The target is a GDSL esterase/lipase from the grass family, Poaceae, possibly a single domain of it: MLLSVQAAIAYIPTVVRELREQLRRLRDETGMRRVVVTNLHPMGCTPTFTRLLNYTGCDPLANAGAAQHNAALRSVLSALDPNNRTFLLLDVHTPFAAFLLDDSNGDSDKKRFKSTLRPCCESFRPDGYCGEEDENGTRQYTLCDDAGRYFYWDDVHPTQAAWAAVARTFRAAVKSFLSV

The starting design is a 65-residue minibinder: MWKQIKEKMKPVKSKDGEIFAAVVTLKDEDGKKKVNLYTIKGIYEIDPKDVDKVEKLHLEDLKKV

Computed backbone of the complex, before any changes:
């Protein structure tokens, strides 16, 4: 946990500028005709950040940074690919935010997950990891009873169930874009 | 002591164009509420009654925390 959120925000222009160059190279130097580019989900809602709040909420500054990155990425693709011929900007942020930040009670998808912020797997140590064992083979983490009811698997990774739920919102668009 | 009870992402206007804010509702021990906008330009406070019209606000008019 080495960089502050403020330092990461300061690097957004550099990251996006480098990403623009790599996307240009994919289009111009590799001959790829169709490329799907994802934006960032609300990064402040990952357990890496939310465990510091005992899983009671998301880090709002990290989420503001993710939104700024996504705005910059949108501008890059609009300039690089104005006819949307080569790149599909896949918005993963919106469906993630619907599960993680939307408090609407009329959404049955929100009831799918018993936990949206606390992960299924929690390492004992802040610098530990899921799957870690001590020298005696004793697990240094706990597991939830049903990963299918948790949005996050560990500090950074959504569960398969979370991805399945989110993918419902964009599967058709990706299929349409990639078809000839 | 202020506890975060809600966060939503909304656009807000600025002199340099539209930017995004994490709109955070905070509640103290007495139930009093305040709303902060976390942005890359800083943190701003708004009246809780304005939480539903953030996209119509201008950062330059708001109190910076």
């Amino acid at each position: 946990m080495l960089l502050s959120v403020q330092a990461a925000i300061a690097y957004i222009p550099t990251v996006v500028r480098e990403l623009r160059e790599q996307l240009r190279r994919l289009r111009d130097e590799t001959g790829m005709r169709r490329v799907v580019v994802t934006n960032l989900h609300p990064m402040g809602c990952t357990p890496t950040f939310t465990r510091l709040l005992n899983y009671t909420g998301c880090d709002p500054l990290a989420n503001a940074g993710a939104a700024q990155h996504n705005a910059a990425l949108r501008s890059v693709l609009s300039a690089l690919d104005p006819n949307n011929r080569t790149f599909l900007l896949l918005d993963v942020h919106t469906p993630f935010a619907a599960f993680l930040l939307d408090d609407s009670n009329g959404d049955s998808d929100k009831k799918r997950f018993k936990s949206t912020l606390r992960p299924c797997c929690e390492s004992f140590r802040p610098d530990g990891y899921c799957g870690e064992e001590d020298e005696n083979g004793t697990r240094q983490y706990t597991l939830c009873d049903d990963a299918g009811r948790y949005f996050y698997w560990d500090d950074v990774h959504p569960t398969q169930a979370a991805w399945a739920a989110v993918a419902r919102t964009f599967r058709a668009a990706v299929k349409s874009f990639l078809s000839v | 002591m202020w506890k975060q009870i809600k966060e939503k992402m909304k656009p807000v206007k600025s002199k340099d164009g539209e930017i995004f804010a994490a709109v955070v509702t905070l509640k103290d021990e007495d139930g009093k509420k305040k709303v902060n906008l976390y942005t890359i330009k800083g943190i701003y406070e708004i009246d809780p009654k304005d939480v539903d019209k953030v996209e119509k606000l201008h950062l330059e008019d708001l109190k910076k925390v």

The site on the target combines helical residues, among them I9, P60, L61, N63, A67, Q68 and A71, with loop residues at G57 to D59 and L101 to S104. The binder meets it with three strands and a loop. On the first strand, Q4 hydrogen-bonds to the target's C58 backbone, E7 lies against P60 and L101 and hydrogen-bonds to N63, and M9 also touches N63. On the second, F20 covers the target's A67 and A71, while A22 and V24 rest on P60. Y38, on the third strand, meets the target's P60 and L61, and the loop residue I40 reaches its I9 and Q68.

All structures and effects described here come from a model's predictions, and none has been measured in the laboratory. Each variant is made from the current lead, initially the starting design, and compared with it.

The variant Y38F is combined with a loop replacement as Y38→F + I40→E, and it ranks far lower. The model cannot place it on the target with confidence, so only the old contacts offer a guide. Phenylalanine keeps the ring that meets the target's P60 and L61 but lacks its hydroxyl, and glutamate puts a charge where isoleucine touched the target's hydrophobic I9. Burying that charge could be costly, though the two effects cannot be separated.

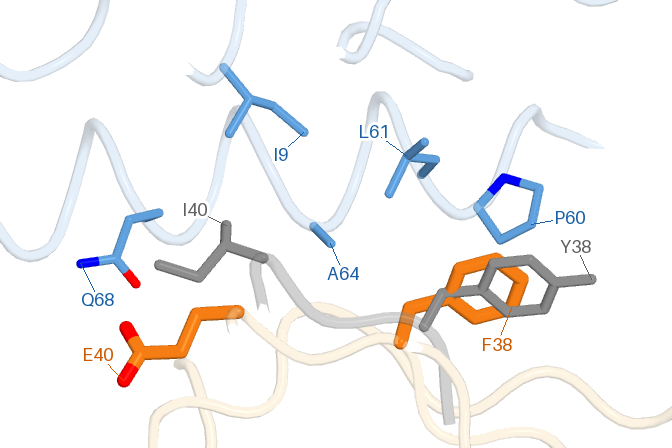
Y38→F + I40→E laid onto the earlier design's pose, with old side chains in gray, new ones in orange and the target's I9, P60, L61 and Q68 in blue. Dashes in these pictures mark polar contacts in a single prediction; a bond that most other predictions lack is treated as absent in the text.

With K6→I + E7→A, predicted binding is much weaker, and no reliable pose emerges. The binder's K6 has no steady contact in the starting design, whereas E7 touches three target residues. Alanine cannot form the side-chain hydrogen bond to N63 and offers little surface to P60 and L101. That loss is a plausible cause, but the isoleucine may contribute too.

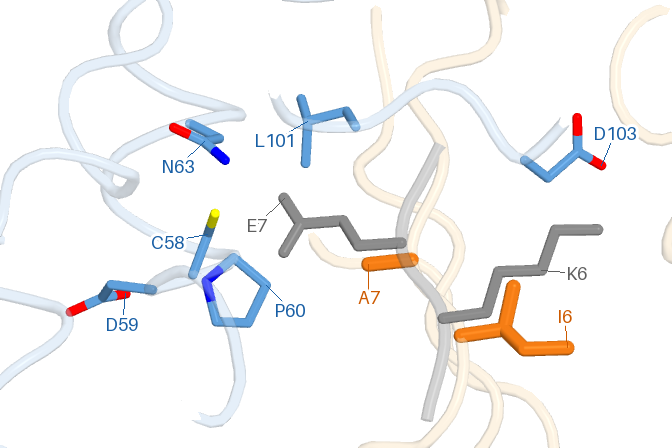
K6→I + E7→A near the target's P60, N63, L101 and D103.

The single replacement E7→Q is predicted to strengthen binding. Glutamine keeps the contacts with the target's P60 and L101 and the hydrogen bond to N63, and adds a hydrogen bond to the C58 backbone. The two side chains have almost the same shape, but an amide can donate hydrogen bonds, which a charged carboxylate cannot. This probably explains the new bond, and a neutral group may also sit more easily near the target's acidic loops. This variant becomes the current lead.

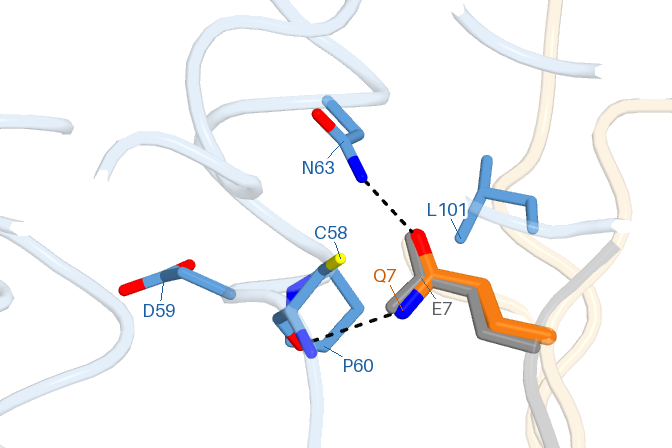
E7→Q among the target's C58, D59, P60, N63 and L101.

F20→R + Y38→E is far less likely to bind, by the model, which finds no convincing arrangement for the complex. Two aromatic rings give way to flexible, charged side chains. The target surfaces they covered, A67 and A71 for one and P60 and L61 for the other, are nonpolar and would do little to compensate a charge for lost water. Either replacement could account for the result.

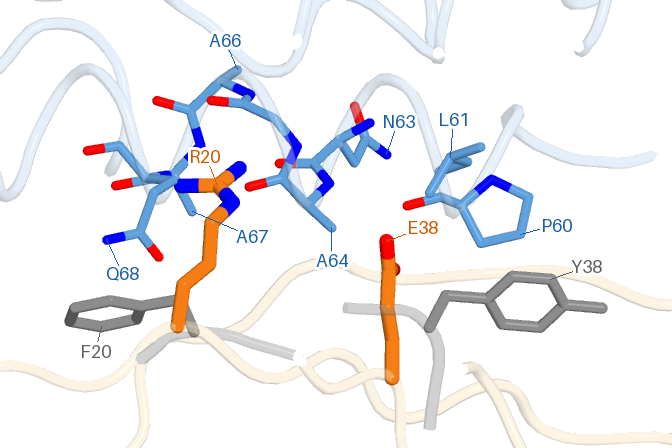
F20→R + Y38→E laid onto the earlier design's pose, by the target's P60, L61, A67 and Q68.

A22→Q + I40→Q also ranks far below the current lead and has no dependable pose. The binder's A22 meets the target's P60 with just a methyl group, so a longer side chain may not fit. At position 40, glutamine presents a polar group where isoleucine lay against the target's I9 and Q68. Crowding and loss of hydrophobic contact are both possible explanations.

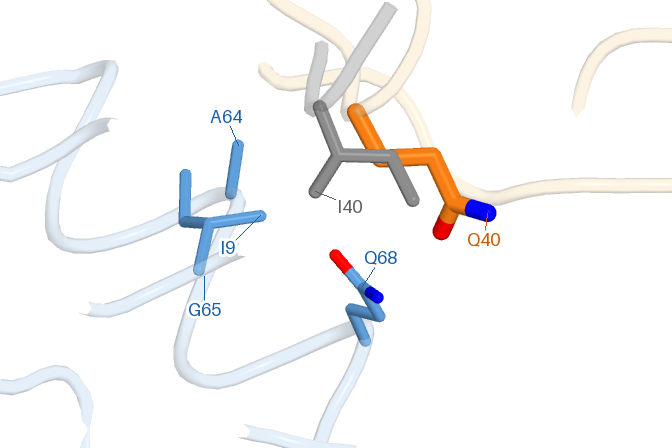
The I40→Q replacement near the target's I9, A64 and Q68.

Predicted binding is stronger with M9→Q + Y38→H. The binder's Q9 keeps the contact with the target's N63 and extends to A67, while the smaller H38 ring stays on P60 and leaves L61. Other residues adjust as well. The binder's Q7 settles against N63 and forms a backbone-to-backbone hydrogen bond with L101, and F20 gains contact with Q68. In exchange, I40 loses Q68, and a salt bridge that the binder's K6 made with D103 in the previous lead disappears.

The pair seems to seat the first strand more snugly, although this comparison alone cannot divide the credit. Both replacements join Q7 in the current lead.

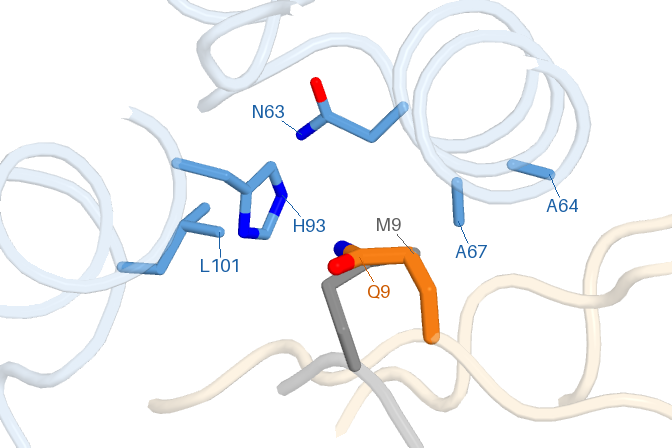
The M9→Q replacement near the target's N63, A64, A67, H93 and L101.

K8→E + H58→D ranks about the same as the current lead. Neither binder position, one on the first strand and one in a loop, holds a steady target contact before or after. The added negative charge is presumably tolerated because it lies outside the interface. The pair is not carried forward.

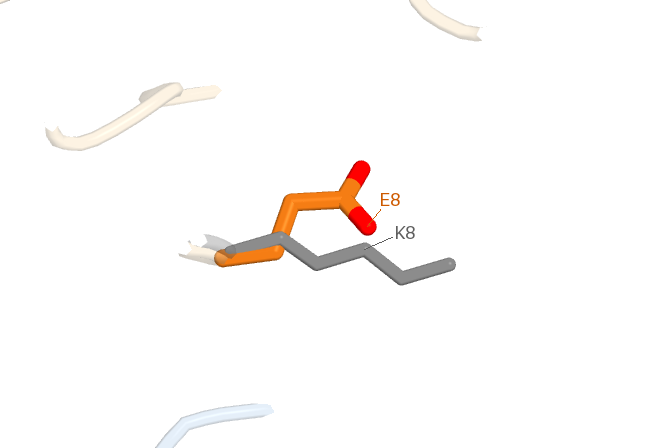
The K8→E replacement, with no target residue near enough to be drawn.

F20→I is predicted to weaken binding. Phenylalanine spans the target's A67, Q68 and A71, whereas isoleucine keeps Q68, picks up A64 and loses both A67 and A71. Hydrophobic character alone is apparently not enough here. The small alanines leave an open stretch of helix surface, which a broad ring probably covers better than a short, branched chain.

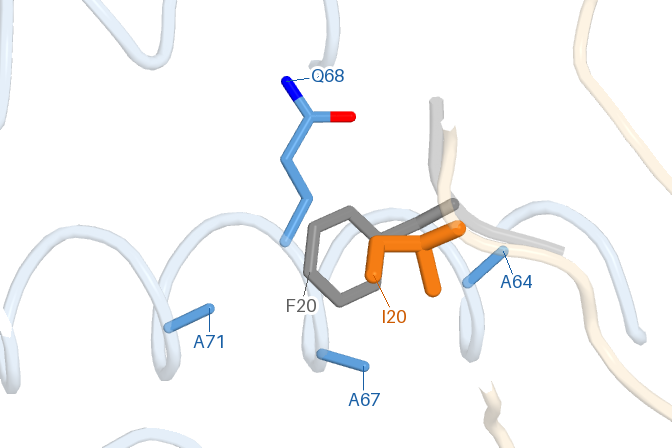
F20→I beside the target's A64, A67, Q68 and A71.

H38→L makes the design much less likely to bind, by the model, and no trustworthy pose remains. Leucine might seem a natural partner for the target's P60, but both tyrosine and histidine support a complex from this position. Each has a flat ring carrying a polar group, and aromatic rings often stack well on proline. Leucine may lack the shape, the polarity or both.

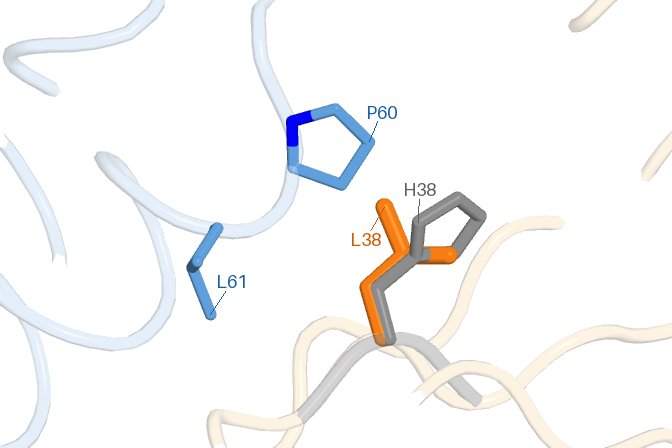
H38→L laid onto the earlier design's pose, next to the target's P60 and L61.

For K6→A, predicted binding is far weaker. In the current lead the binder's K6 rests against the target's D102, which alanine only grazes. The neighboring Q7 loses its backbone hydrogen bond with L101 and bonds through its backbone to D102 instead. Q7 and Q9 both lose their close fit against N63, although Q9 gains a hydrogen bond to that residue's backbone.

The long, positive lysine may help to align the strand with the acidic loop. Whatever the mechanism, the new hydrogen bonds do not make up for what is lost.

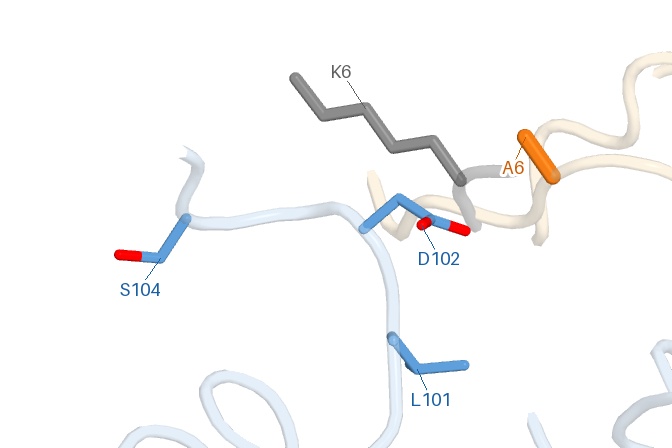
K6→A beside the target's L101, D102 and S104.

Q7→F + F20→L ranks much lower, with the binder's placement left uncertain. Phenylalanine at position 7 is bulkier than glutamine and cannot supply its side-chain hydrogen bonds to the target's C58 and N63. Leucine at position 20 removes the ring from A67, Q68 and A71. Two substantial contacts change together, so neither replacement can be singled out.

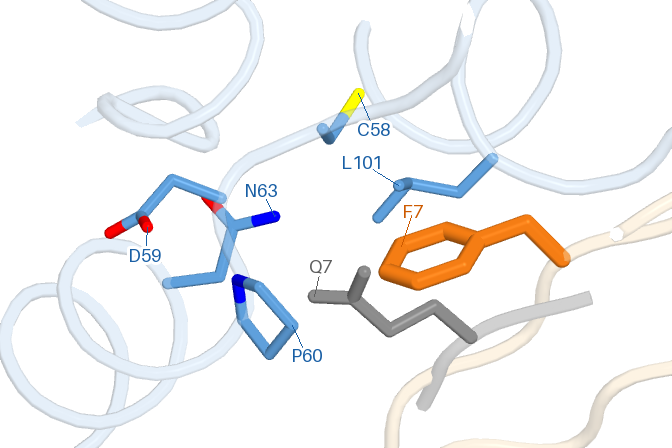
Q7→F laid onto the earlier design's pose, among the target's C58, P60, N63 and L101.

The combination F20→L + A22→R is predicted to weaken binding greatly, again without a credible pose. Besides losing the ring over the target's helix, it puts a long, charged side chain where alanine fits against P60. Both variants that enlarge position 22 fare badly, which suggests limited room there, but each carries a second replacement.

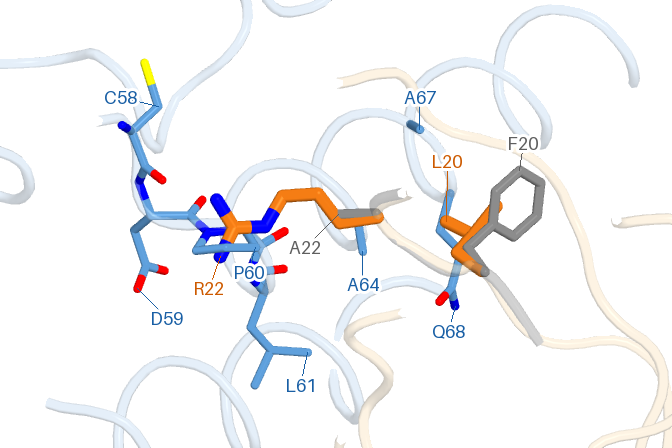
F20→L + A22→R laid onto the earlier design's pose, near the target's P60, A64, A67 and Q68.

With Q7→K alone, the design is far less likely to bind, by the model, and its position on the target is unresolved. Acidic target residues lie nearby, yet a positive charge brings no benefit. Lysine can donate hydrogen bonds but cannot accept them, and it is longer than either glutamate or glutamine. The space between the target's C58, P60, N63 and L101 seems to call for the shorter reach and flat polar end that those two share.

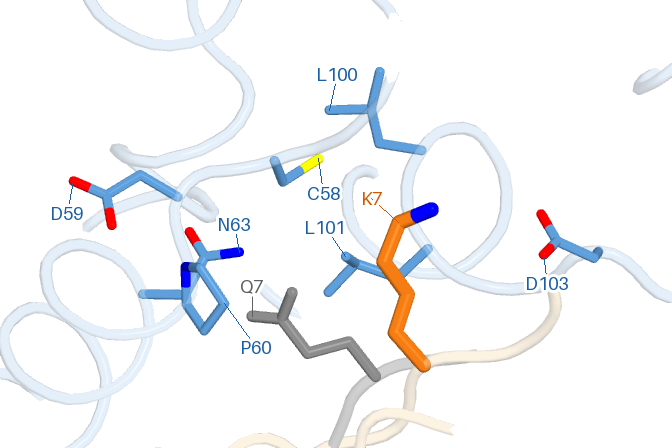
Q7→K near the target's C58, D59, N63, L101 and D103.

Q9→M, which restores the starting residue while keeping H38, ranks lower. Methionine touches the target's N63 but not A67. The binder's Q7 loses its close fit against N63 and its backbone bond with L101, and the contact with the target's Q68 passes from F20 back to I40. These changes undo much of the rearrangement seen with M9→Q + Y38→H, indicating that Q9 contributes in its own right, perhaps by positioning its neighbors.

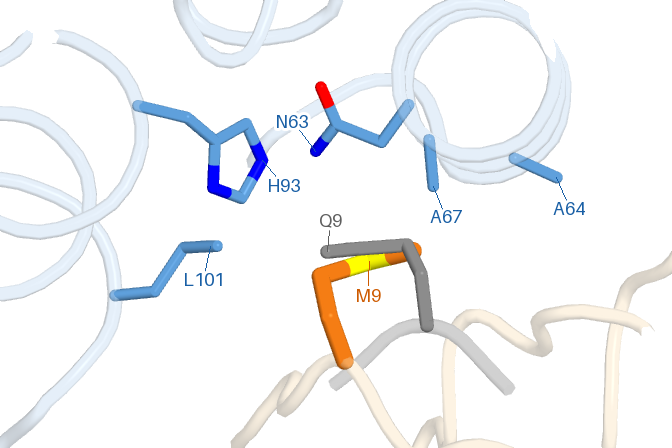
Q9→M near the target's N63, A64, A67, H93 and L101.

Predicted binding is much weaker for Q7→I + A21→Y, which the model fails to place reliably. Isoleucine has no polar group to offer the target's C58 and N63, and it branches close to the backbone. The binder's A21 only brushes the target's A64, so the old contacts say little about how a tyrosine would fit. Loss of the amide is a reasonable but unisolated explanation.

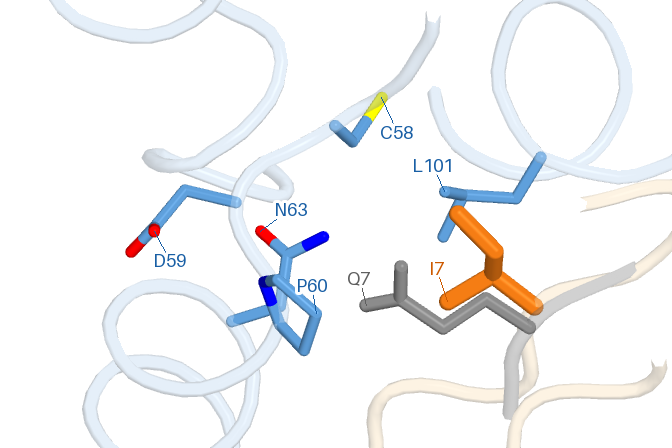
Q7→I laid onto the earlier design's pose, among the target's C58, P60, N63 and L101.

Q9→F ranks far lower and yields no well-defined complex. Glutamine and methionine, both flexible and unbranched near the backbone, can each lie against the target's N63 from this position. A rigid, bulky ring may be unable to fit there without displacing the strand.

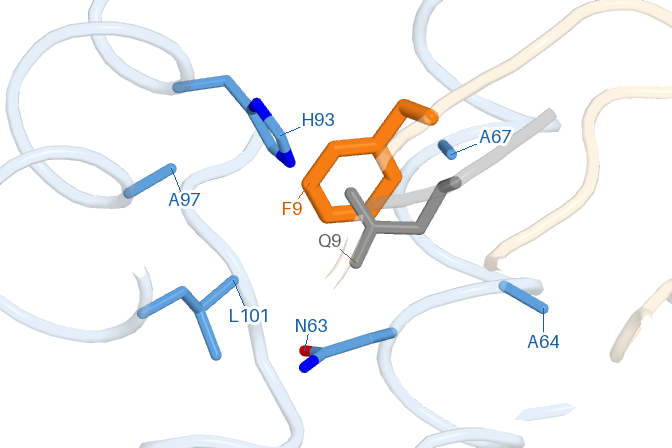
Q9→F near the target's N63, A67, H93, A97 and L101.

Q4→F + Q9→N is predicted to weaken binding sharply, and its pose is uncertain. In the current lead, the binder's Q4 only skims the target's G57, C58 and P60, where a ring might cause crowding. Asparagine keeps the amide at position 9 but is one carbon shorter, so it may fall short of N63 and A67. Either change, or both, could be responsible.

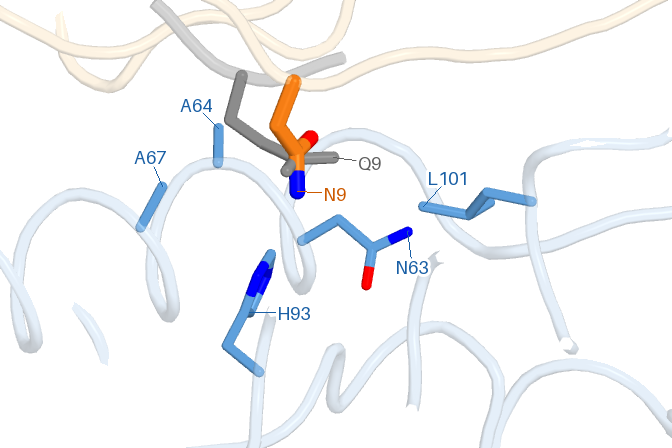
The Q9→N replacement near the target's N63, A64, A67, H93 and L101.

The best design overall carries E7→Q + M9→Q + Y38→H. It ranks higher than the starting design, and its interface is predicted with confidence.

Its sequence is: MWKQIKQKQKPVKSKDGEIFAAVVTLKDEDGKKKVNLHTIKGIYEIDPKDVDKVEKLHLEDLKKV

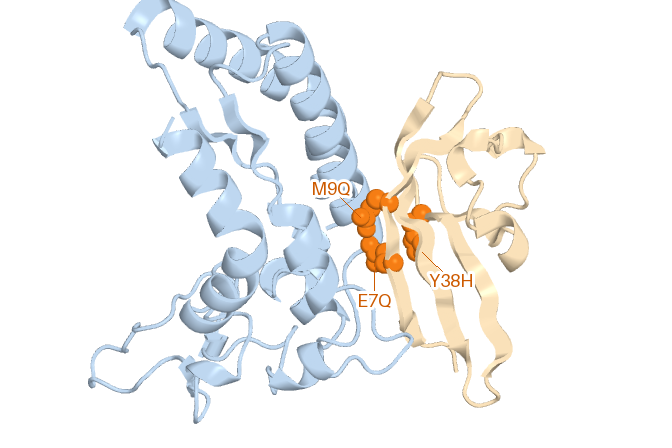
The whole final complex, with the target in pale blue, the binder in pale orange and the side chains that differ from the start as orange spheres.

Against this target, the predictions favor a first strand that runs along the L101 to D103 loop, with backbone hydrogen bonds from the binder's I5 to D103 and from Q7 to L101. Position 7 is best served by glutamine, whose amide bonds to the target's C58 and N63. Position 9 also favors glutamine, lying across N63 and A67, and position 6 favors a long, positive lysine against D102.

The rest of the modelled interface depends on shape. Position 20 favors a broad aromatic ring over the target's A67, Q68 and A71, and position 38 a polar ring such as histidine against P60. The binder's small, nonpolar A22 and V24 also meet P60, and its I40 meets the target's I9. These three are sensible to keep, although none is tested alone.

The predictions argue most directly against alanine at binder position 6, lysine at 7, phenylalanine at 9 and leucine at 38, and less strongly against methionine at 9 and isoleucine at 20. Paired replacements also suggest avoiding nonpolar side chains at 7, large ones at 22 and polar or charged ones at 40. Positions 8 and 58, outside the interface, accept acidic residues together with little predicted effect.